Reading the interface of a minibinder against TrfB

The starting design is an 85-residue minibinder that lays a five-stranded sheet across the helices of its target, a TrfB transcriptional repressor protein domain-containing protein from Pseudomonadota.

Target sequence: MRSQERYRLTEEEFTTAASTMPRVAKRNVELAREVLVNGKGLSEVGREYGVARQSVQHYRDKVYSAYLMKVMVPPSWVKQTVYAPKEMLDDFLDEVEQERVRYFSEPRD

Starting design: SMTAEEALEIALKPRGPIRVYFYNEVLLVKYRGEDGEIRQILLDDVSREKVVSLMEEIKESLASEIKRFYSYTVDGVLNFRILFR

A model of the two together, with the target as the first chain:
């Protein structure tokens, strides 16, 4: 039995997550919004938009995954994709993670 | 359907960085594949206790291979991060 609160976001949470996905077409973002924000079922949205249930699920999952990742991004951190030597990249990622842990471990008022 | 054990086995095989997110019975695992591409597996209907147990088991069994193991929670999202030597 699925939890009633599983896969639910506020409009604010949804907008934040979707903002990290500029390549996803607006209609597909709306499939995810109908499920995550408006609480509609996958099959219901599929019928409404004339797409397969699996497509609705795919975009629900993309946005929800983006949300889970986004809550772990400190303010003012930016994203950039690079190619780099594996060891250099892994050392940098270790430093990034140490900074992330420090940020989230500090009290905030 | 795929189990949390199976998902983590897949993510562990390349020995690249692994990021685990858990919230409200939903488990997200992101990892670098052997081809260098970032991949992900999203599962639902996973208990918090199962995730914690599996991550503790991984930490212990792969301790000599792990450079860093992070565990923390932000806004209710339980996180684990693994970096290999």
């Amino acid at each position: 039995m699925r939890s009633q609160e599983r896969y639910r976001l506020t409009e604010e949470e949804f907008t934040t997550a979707a903002s990290t996905m500029p390549r996803v077409a607006k209609r597909n973002v709306e499939l995810a919004r109908e499920v995550l924000v408006n609480g509609k079922g996958l099959s219901e949205v599929g019928r409404e938009y004339g797409v397969a249930r699996q497509s609705v699920q795919h975009y629900r999952d993309k946005v929800y995954s983006a949300y889970l990742m986004k809550v772990m991004v400190p303010p003012s951190w930016v994203k950039q994709t690079v190619y780099a030597p594996k060891e250099m990249l892994d050392d940098f990622l270790d430093e990034v993670e140490q900074e992330r842990v420090r940020y989230f471990s500090e009290p905030r008022d | 359907s795929m189990t949390a054990e199976e998902a983590l086995e897949i993510a562990l095989k390349p020995r690249g960085p692994i990021r685990v997110y858990f919230y409200n019975e939903v488990l997200l695992v992101k990892y670098r594949g052997e081809d260098g591409e970032i991949r992900q597996i999203l599962l639902d209907d996973v208990s918090r206790e199962k995730v914690v147990s599996l991550m503790e088991e991984i930490k212990e069994s792969l301790a000599s291979e792990i450079k860093r193991f992070y565990s923390y929670t932000v806004d209710g999202v339980l996180n684990f991060r693994i970096l290999f030597r």

On one side, binder Glu25, Val26, Asp44 and Asp45 gather around target Arg6 and Tyr7. In the middle, binder Tyr21 and Leu28 cover a patch that includes target Leu68, Met69 and Met72. On the other side, binder Tyr70, Tyr72 and Arg81 meet the helix bearing target Glu97. Below, residues belong to the binder unless marked as the target's. Every structure and outcome here comes from computation, not from an assay.

1. Q: Hypothetically, would Asp75→Glu make this binder worse or better at binding the target? A: Neither, by prediction. This loop residue makes no lasting contact with the target as either aspartate or glutamate, and the substitution keeps the charge while adding only a little reach. The starting design remains the running best.

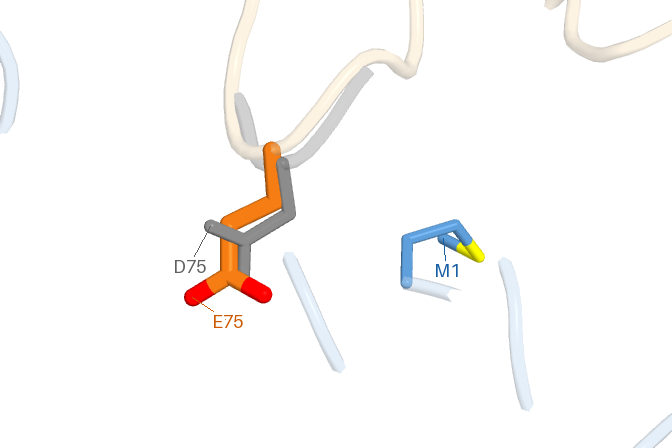
Asp75→Glu is shown with target Met1, the old side chain in gray, the new one in orange and the target in blue. Only one of the repeated predictions is pictured each time, with dashes for its possible hydrogen bonds; the description keeps to bonds found in a majority of the models.

2. Q: Does the Leu28→Lys + Arg32→Gly + Tyr70→Trp variant lose affinity? A: Yes, predicted affinity falls sharply. The variant cannot be placed reliably, so only the old contacts offer clues. On strand 2, Leu28 rests against target Ser65 and Leu68, and Arg32 pairs with target Asp90. On strand 4, Tyr70 hydrogen-bonds to target Asp94. A charge in a greasy patch, a flexible glycine in a strand and a bulkier ring could each do harm, but this step cannot separate them.

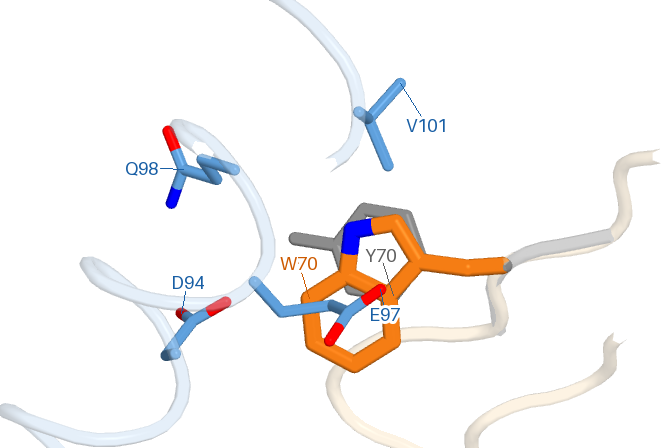
Tyr70→Trp is shown with target Asp94, Glu97, Gln98 and Val101, with the variant laid onto the earlier design's pose.

3. Q: Does Tyr70→Asn render the binder less effective? A: Yes, it is predicted to bind less well. Besides bonding to target Asp94, the tyrosine lies along target Glu97, Gln98 and Val101. Asparagine holds none of these contacts, probably because it is too short to reach the helix.

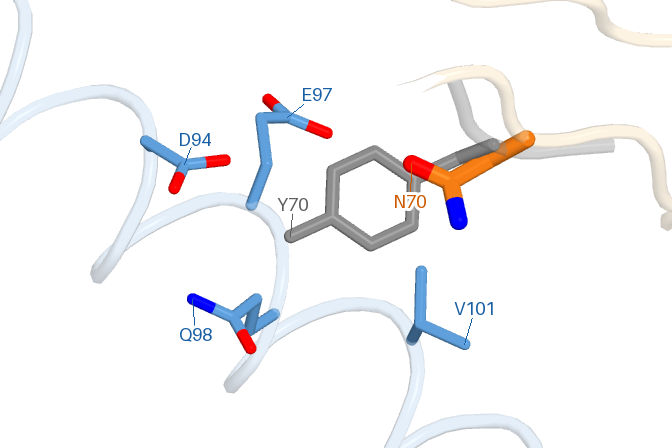
Tyr70→Asn is shown with target Asp94, Glu97, Gln98 and Val101.

4. Q: What happens to binding if Leu42→Glu is introduced? A: Predicted binding drops steeply. Leu42, on strand 3, sits against target Asp61. Glutamate would put one negative charge beside another, so repulsion is a likely cause, although there is no trustworthy model of the new complex to confirm it.

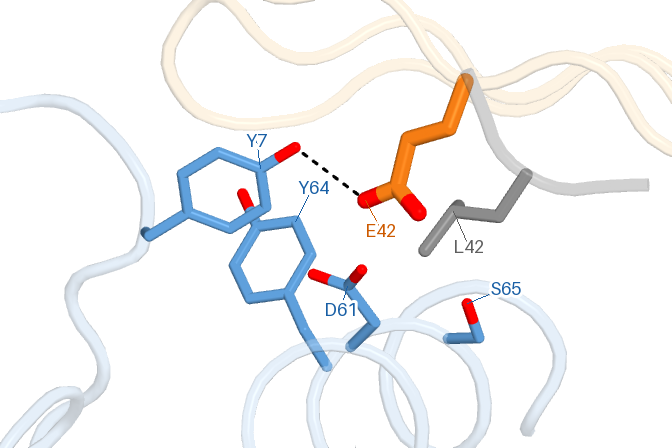
Leu42→Glu is shown with target Tyr7, Asp61, Tyr64 and Ser65.

5. Q: Does Glu25→Tyr enhance binding? A: No, it reduces modelled binding. The loop glutamate lies against target Arg6 and forms a salt bridge with it, whereas tyrosine only grazes that arginine. Hydrogen bonds from Gln40 to target Ser65 and from Asp44 to target Tyr7 also disappear. A neutral ring seems a poor replacement for the charge pair.

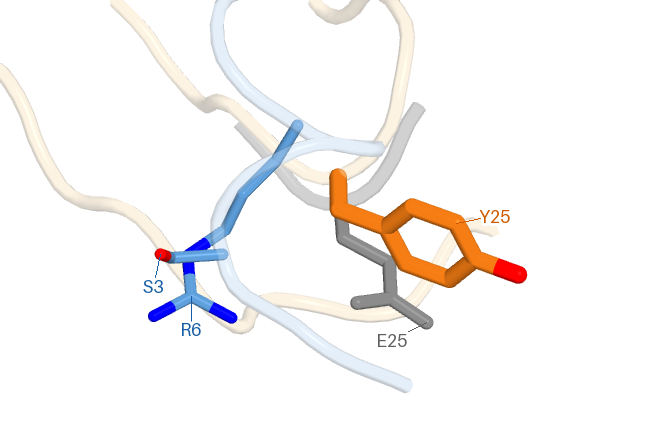
Glu25→Tyr is shown with target Ser3 and Arg6.

6. Q: Should Tyr21→Lys be considered a gain-of-binding variant? A: No, it is expected to lose binding. From strand 1, tyrosine spans target Leu68, Met69 and Met72. Lysine keeps the first two and hydrogen-bonds to the backbone of target Leu68, but lets go of target Met72. This nonpolar patch probably suits a broad ring better than a thin, charged chain.

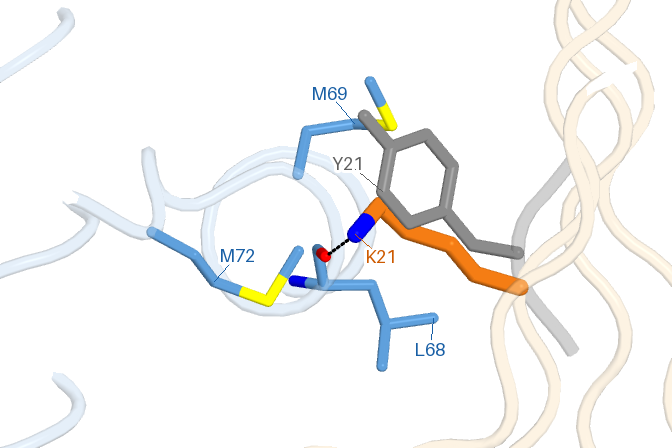
Tyr21→Lys is shown with target Leu68, Met69 and Met72.

7. Q: Would Val26→Lys + Asp44→Ser make binding worse or better? A: Far worse, in the prediction. On strand 2, Lys26 keeps valine's contacts with target Arg6, Tyr7 and Tyr64 and adds a hydrogen bond to that arginine's backbone. On strand 3, Ser44 still touches target Tyr7 but lacks aspartate's hydrogen bond. These small shifts hardly explain so large a loss. Charge may matter, since both substitutions make the binder more positive near target Arg6.

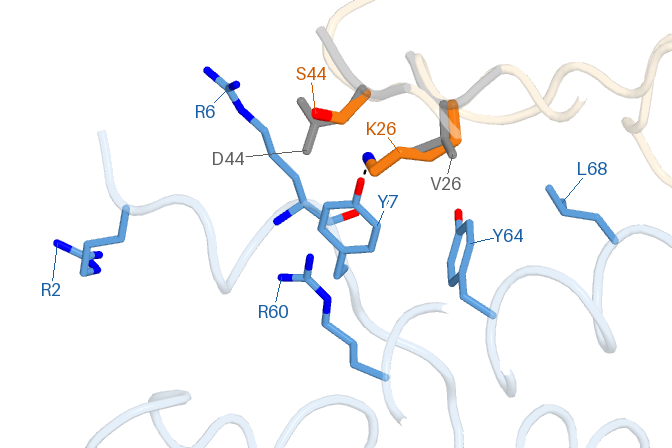
Val26→Lys + Asp44→Ser is shown with target residues including Arg6, Tyr7 and Tyr64.

8. Q: Does the Gly16→Arg + Lys30→Gln + Arg81→Tyr variant lose affinity? A: No, it gains predicted affinity and becomes the running best. Arg16, in a loop, finds no stable partner, and Gln30, on strand 2, largely gives up lysine's contact with target Met69. On strand 5, Tyr81 still leans on target Glu97, without arginine's salt bridge or its like charge beside target Arg100. Arg19 takes over both that bridge and that unfavorable neighbor. The rearrangement may help, but no single substitution can be credited.

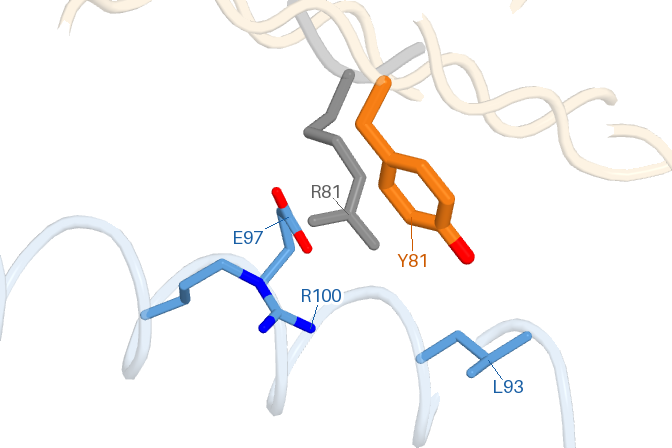
Arg81→Tyr is shown with target Leu93, Glu97 and Arg100.

9. Q: Does Glu25→Trp + Tyr81→Lys make the binder less effective? A: Yes, computed binding is much weaker, and no dependable arrangement emerges. The pair removes the acid that bridges to target Arg6 and the ring that rests on target Glu97. The first loss echoes step 5, though either could contribute here.

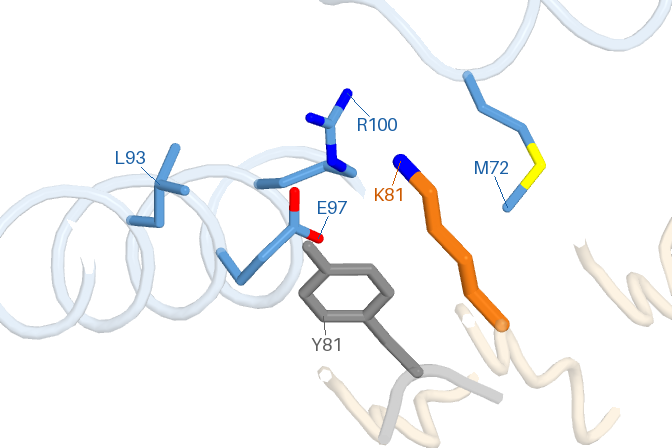
Tyr81→Lys is shown with target Met72, Leu93, Glu97 and Arg100.

10. Q: Suppose Arg19→Leu + Arg85→Tyr is introduced: what happens to binding? A: It is predicted to decrease greatly. Leucine on strand 1 cannot keep Arg19's salt bridge and only brushes target Glu97. At the chain's end, Tyr85 loses arginine's faint contact with target Lys86. The bridge from Lys67 to target Asp91 goes too. Removing two positive charges plausibly weakens attraction to this acid-rich helix.

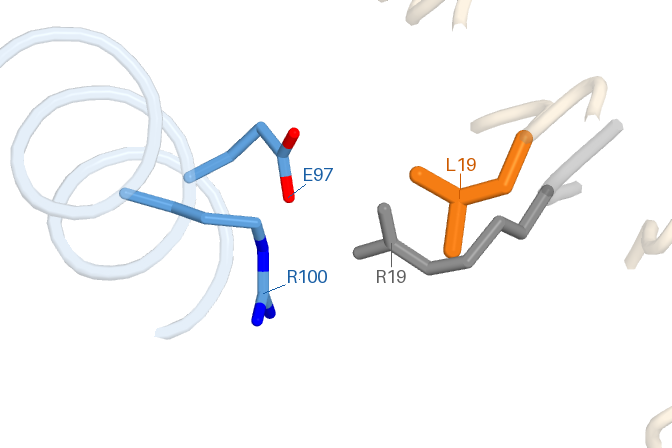
Arg19→Leu is shown with target Glu97 and Arg100.

11. Q: Does Asn79→Tyr enhance binding? A: Yes, it enhances predicted binding and joins the running best. On strand 5, asparagine reaches only target Met72. Tyrosine keeps that contact, lies against target Arg100 and hydrogen-bonds to target Glu97. A ring tipped with a hydroxyl appears well suited to this border between nonpolar and charged surface. The gain comes even though Tyr70 stops hydrogen-bonding to target Asp94.

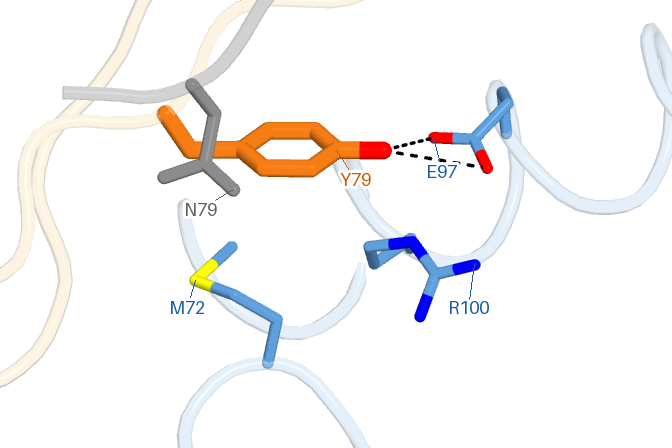
Asn79→Tyr is shown with target Met72, Glu97 and Arg100.

12. Q: Does Asp45→Gln + Asp75→Phe count as a gain-of-binding variant? A: No, modelled binding is about the same, and neither loop substitution is kept. Gln45 gives up a salt bridge to target Arg6, while Phe75 turns a glancing touch on target Val71 into firmer packing. The effects may cancel, or both may be small.

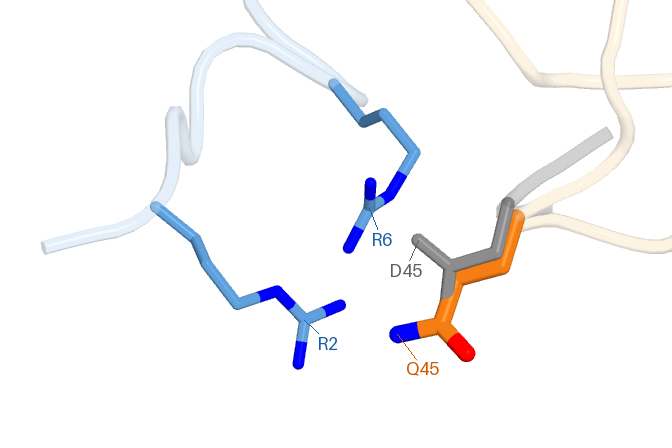
Asp45→Gln is shown with target Arg2 and Arg6.

13. Q: Would Glu25→Asp + Leu28→Asn leave the binder worse or better at binding? A: Much worse, as computed. Asp25 keeps its charge and still touches target Arg6, but the salt bridge is gone, perhaps for lack of reach. Asn28 hydrogen-bonds to target Ser65 and stays on target Leu68, yet loses leucine's contact with target Met69. Either the shorter acid or the polar group on a greasy patch could be responsible.

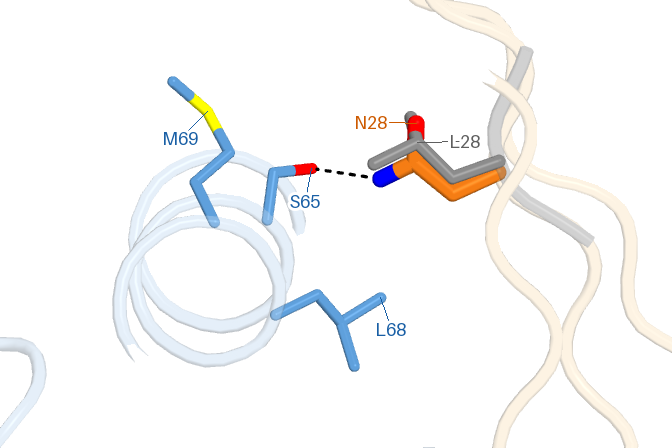
Leu28→Asn is shown with target Ser65, Leu68 and Met69.

14. Q: Does the Thr73→Glu + Tyr79→Asn + Tyr81→Arg variant lose affinity? A: Yes, a great deal of predicted affinity is lost. Position 73, on strand 4, has no persistent target contact in either form. Asn79 retains only target Met72, and Arg81 regains its bridge to target Glu97 along with its closeness to target Arg100. Undoing step 11 probably accounts for part of the fall, while the shares of the other two substitutions are unknown.

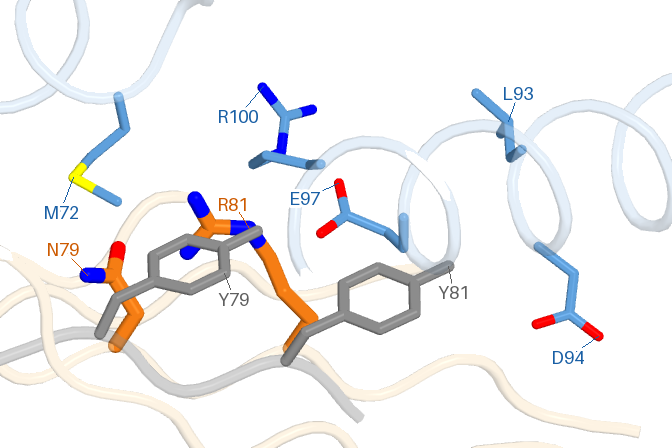
Tyr79→Asn + Tyr81→Arg is shown with target residues including Met72, Glu97 and Arg100.

15. Q: Does Tyr23→Lys + Glu34→Pro render the binder less effective? A: No, it is predicted to bind more effectively, and both substitutions enter the running best. On strand 1, Lys23 preserves tyrosine's packing against target Leu68 and adds a hydrogen bond to target Tyr67. Position 34 makes no regular contact before or after, though proline might stiffen its loop. The new bond is a tempting explanation, but neither substitution is tested alone.

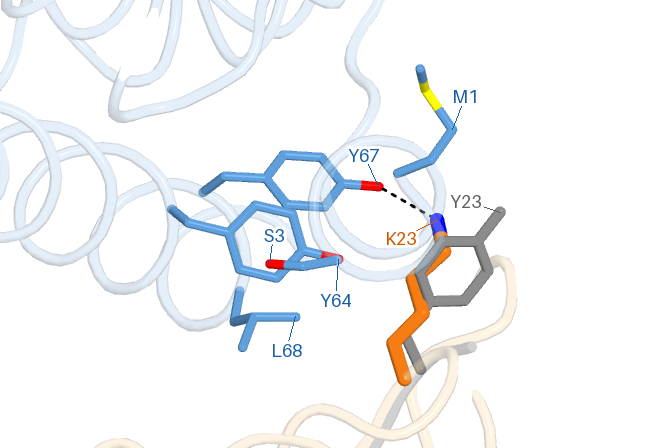
Tyr23→Lys is shown with target residues including Tyr64, Tyr67 and Leu68.

16. Q: What happens to binding with Asn24→Leu + Leu42→Met + Asp45→Ser? A: Predicted binding stays roughly put, so the running best is unchanged. In the loops, Leu24 trades a hydrogen bond to the backbone of target Arg6 for contact with target Gln4, and Ser45 replaces a salt bridge to target Arg6 with a hydrogen bond. Met42 stays against target Asp61 and also reaches target Ser65. Unlike the glutamate of step 4, it is uncharged, which may be why it is tolerated.

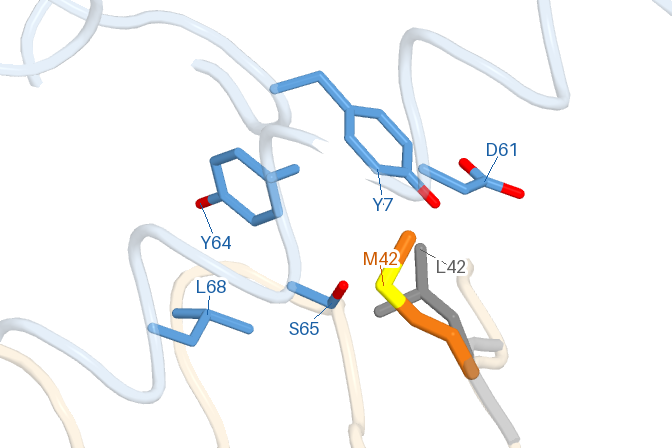
Leu42→Met is shown with target residues including Asp61, Tyr64 and Ser65.

The best design overall comes from step 15 and is predicted to bind far better than the start, with a confidently modelled interface. It carries Gly16→Arg + Tyr23→Lys + Lys30→Gln + Glu34→Pro + Asn79→Tyr + Arg81→Tyr.

Final design: SMTAEEALEIALKPRRPIRVYFKNEVLLVQYRGPDGEIRQILLDDVSREKVVSLMEEIKESLASEIKRFYSYTVDGVLYFYILFR

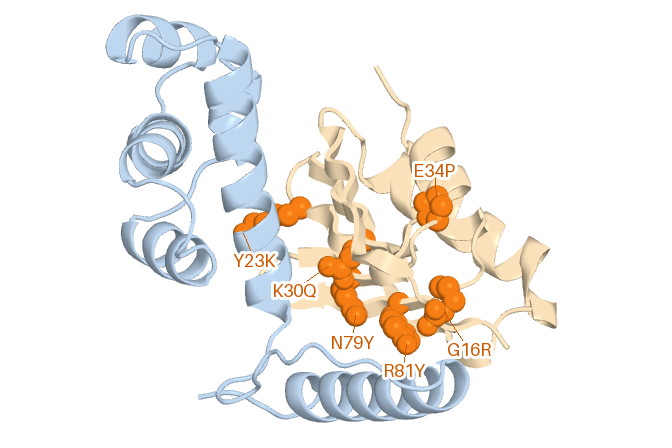
The whole final complex is shown with the target in pale blue, the binder in pale orange and the side chains that differ from the start as orange spheres.

For this target, the predictions favor a nonpolar center flanked by matched charges. In the center, they prefer a ring at position 21 and a hydrophobic chain at 28, covering target Leu68, Met69 and Met72 between them. Near target Arg6, they favor glutamate at 25 and, judged as a pair, valine at 26 with aspartate at 44. Beside target Asp61, position 42 suits an uncharged chain such as leucine or methionine.

Along the helix bearing target Glu97, tyrosines at 70 and 79 have the clearest support, each from a single substitution. Tyr81 and Arg19 there, and Lys23 beside target Tyr67, look useful but are judged only alongside other substitutions. Loop positions 24, 45 and 75 appear more forgiving.

The predictions argue against an acid facing target Asp61, extra positive charge near target Arg6, lysine at 21 or a polar chain at 28, and short side chains where a tyrosine spans the gap to the helix. Nor do they reward every new hydrogen bond, especially one that comes at the cost of packing or a well-matched charge.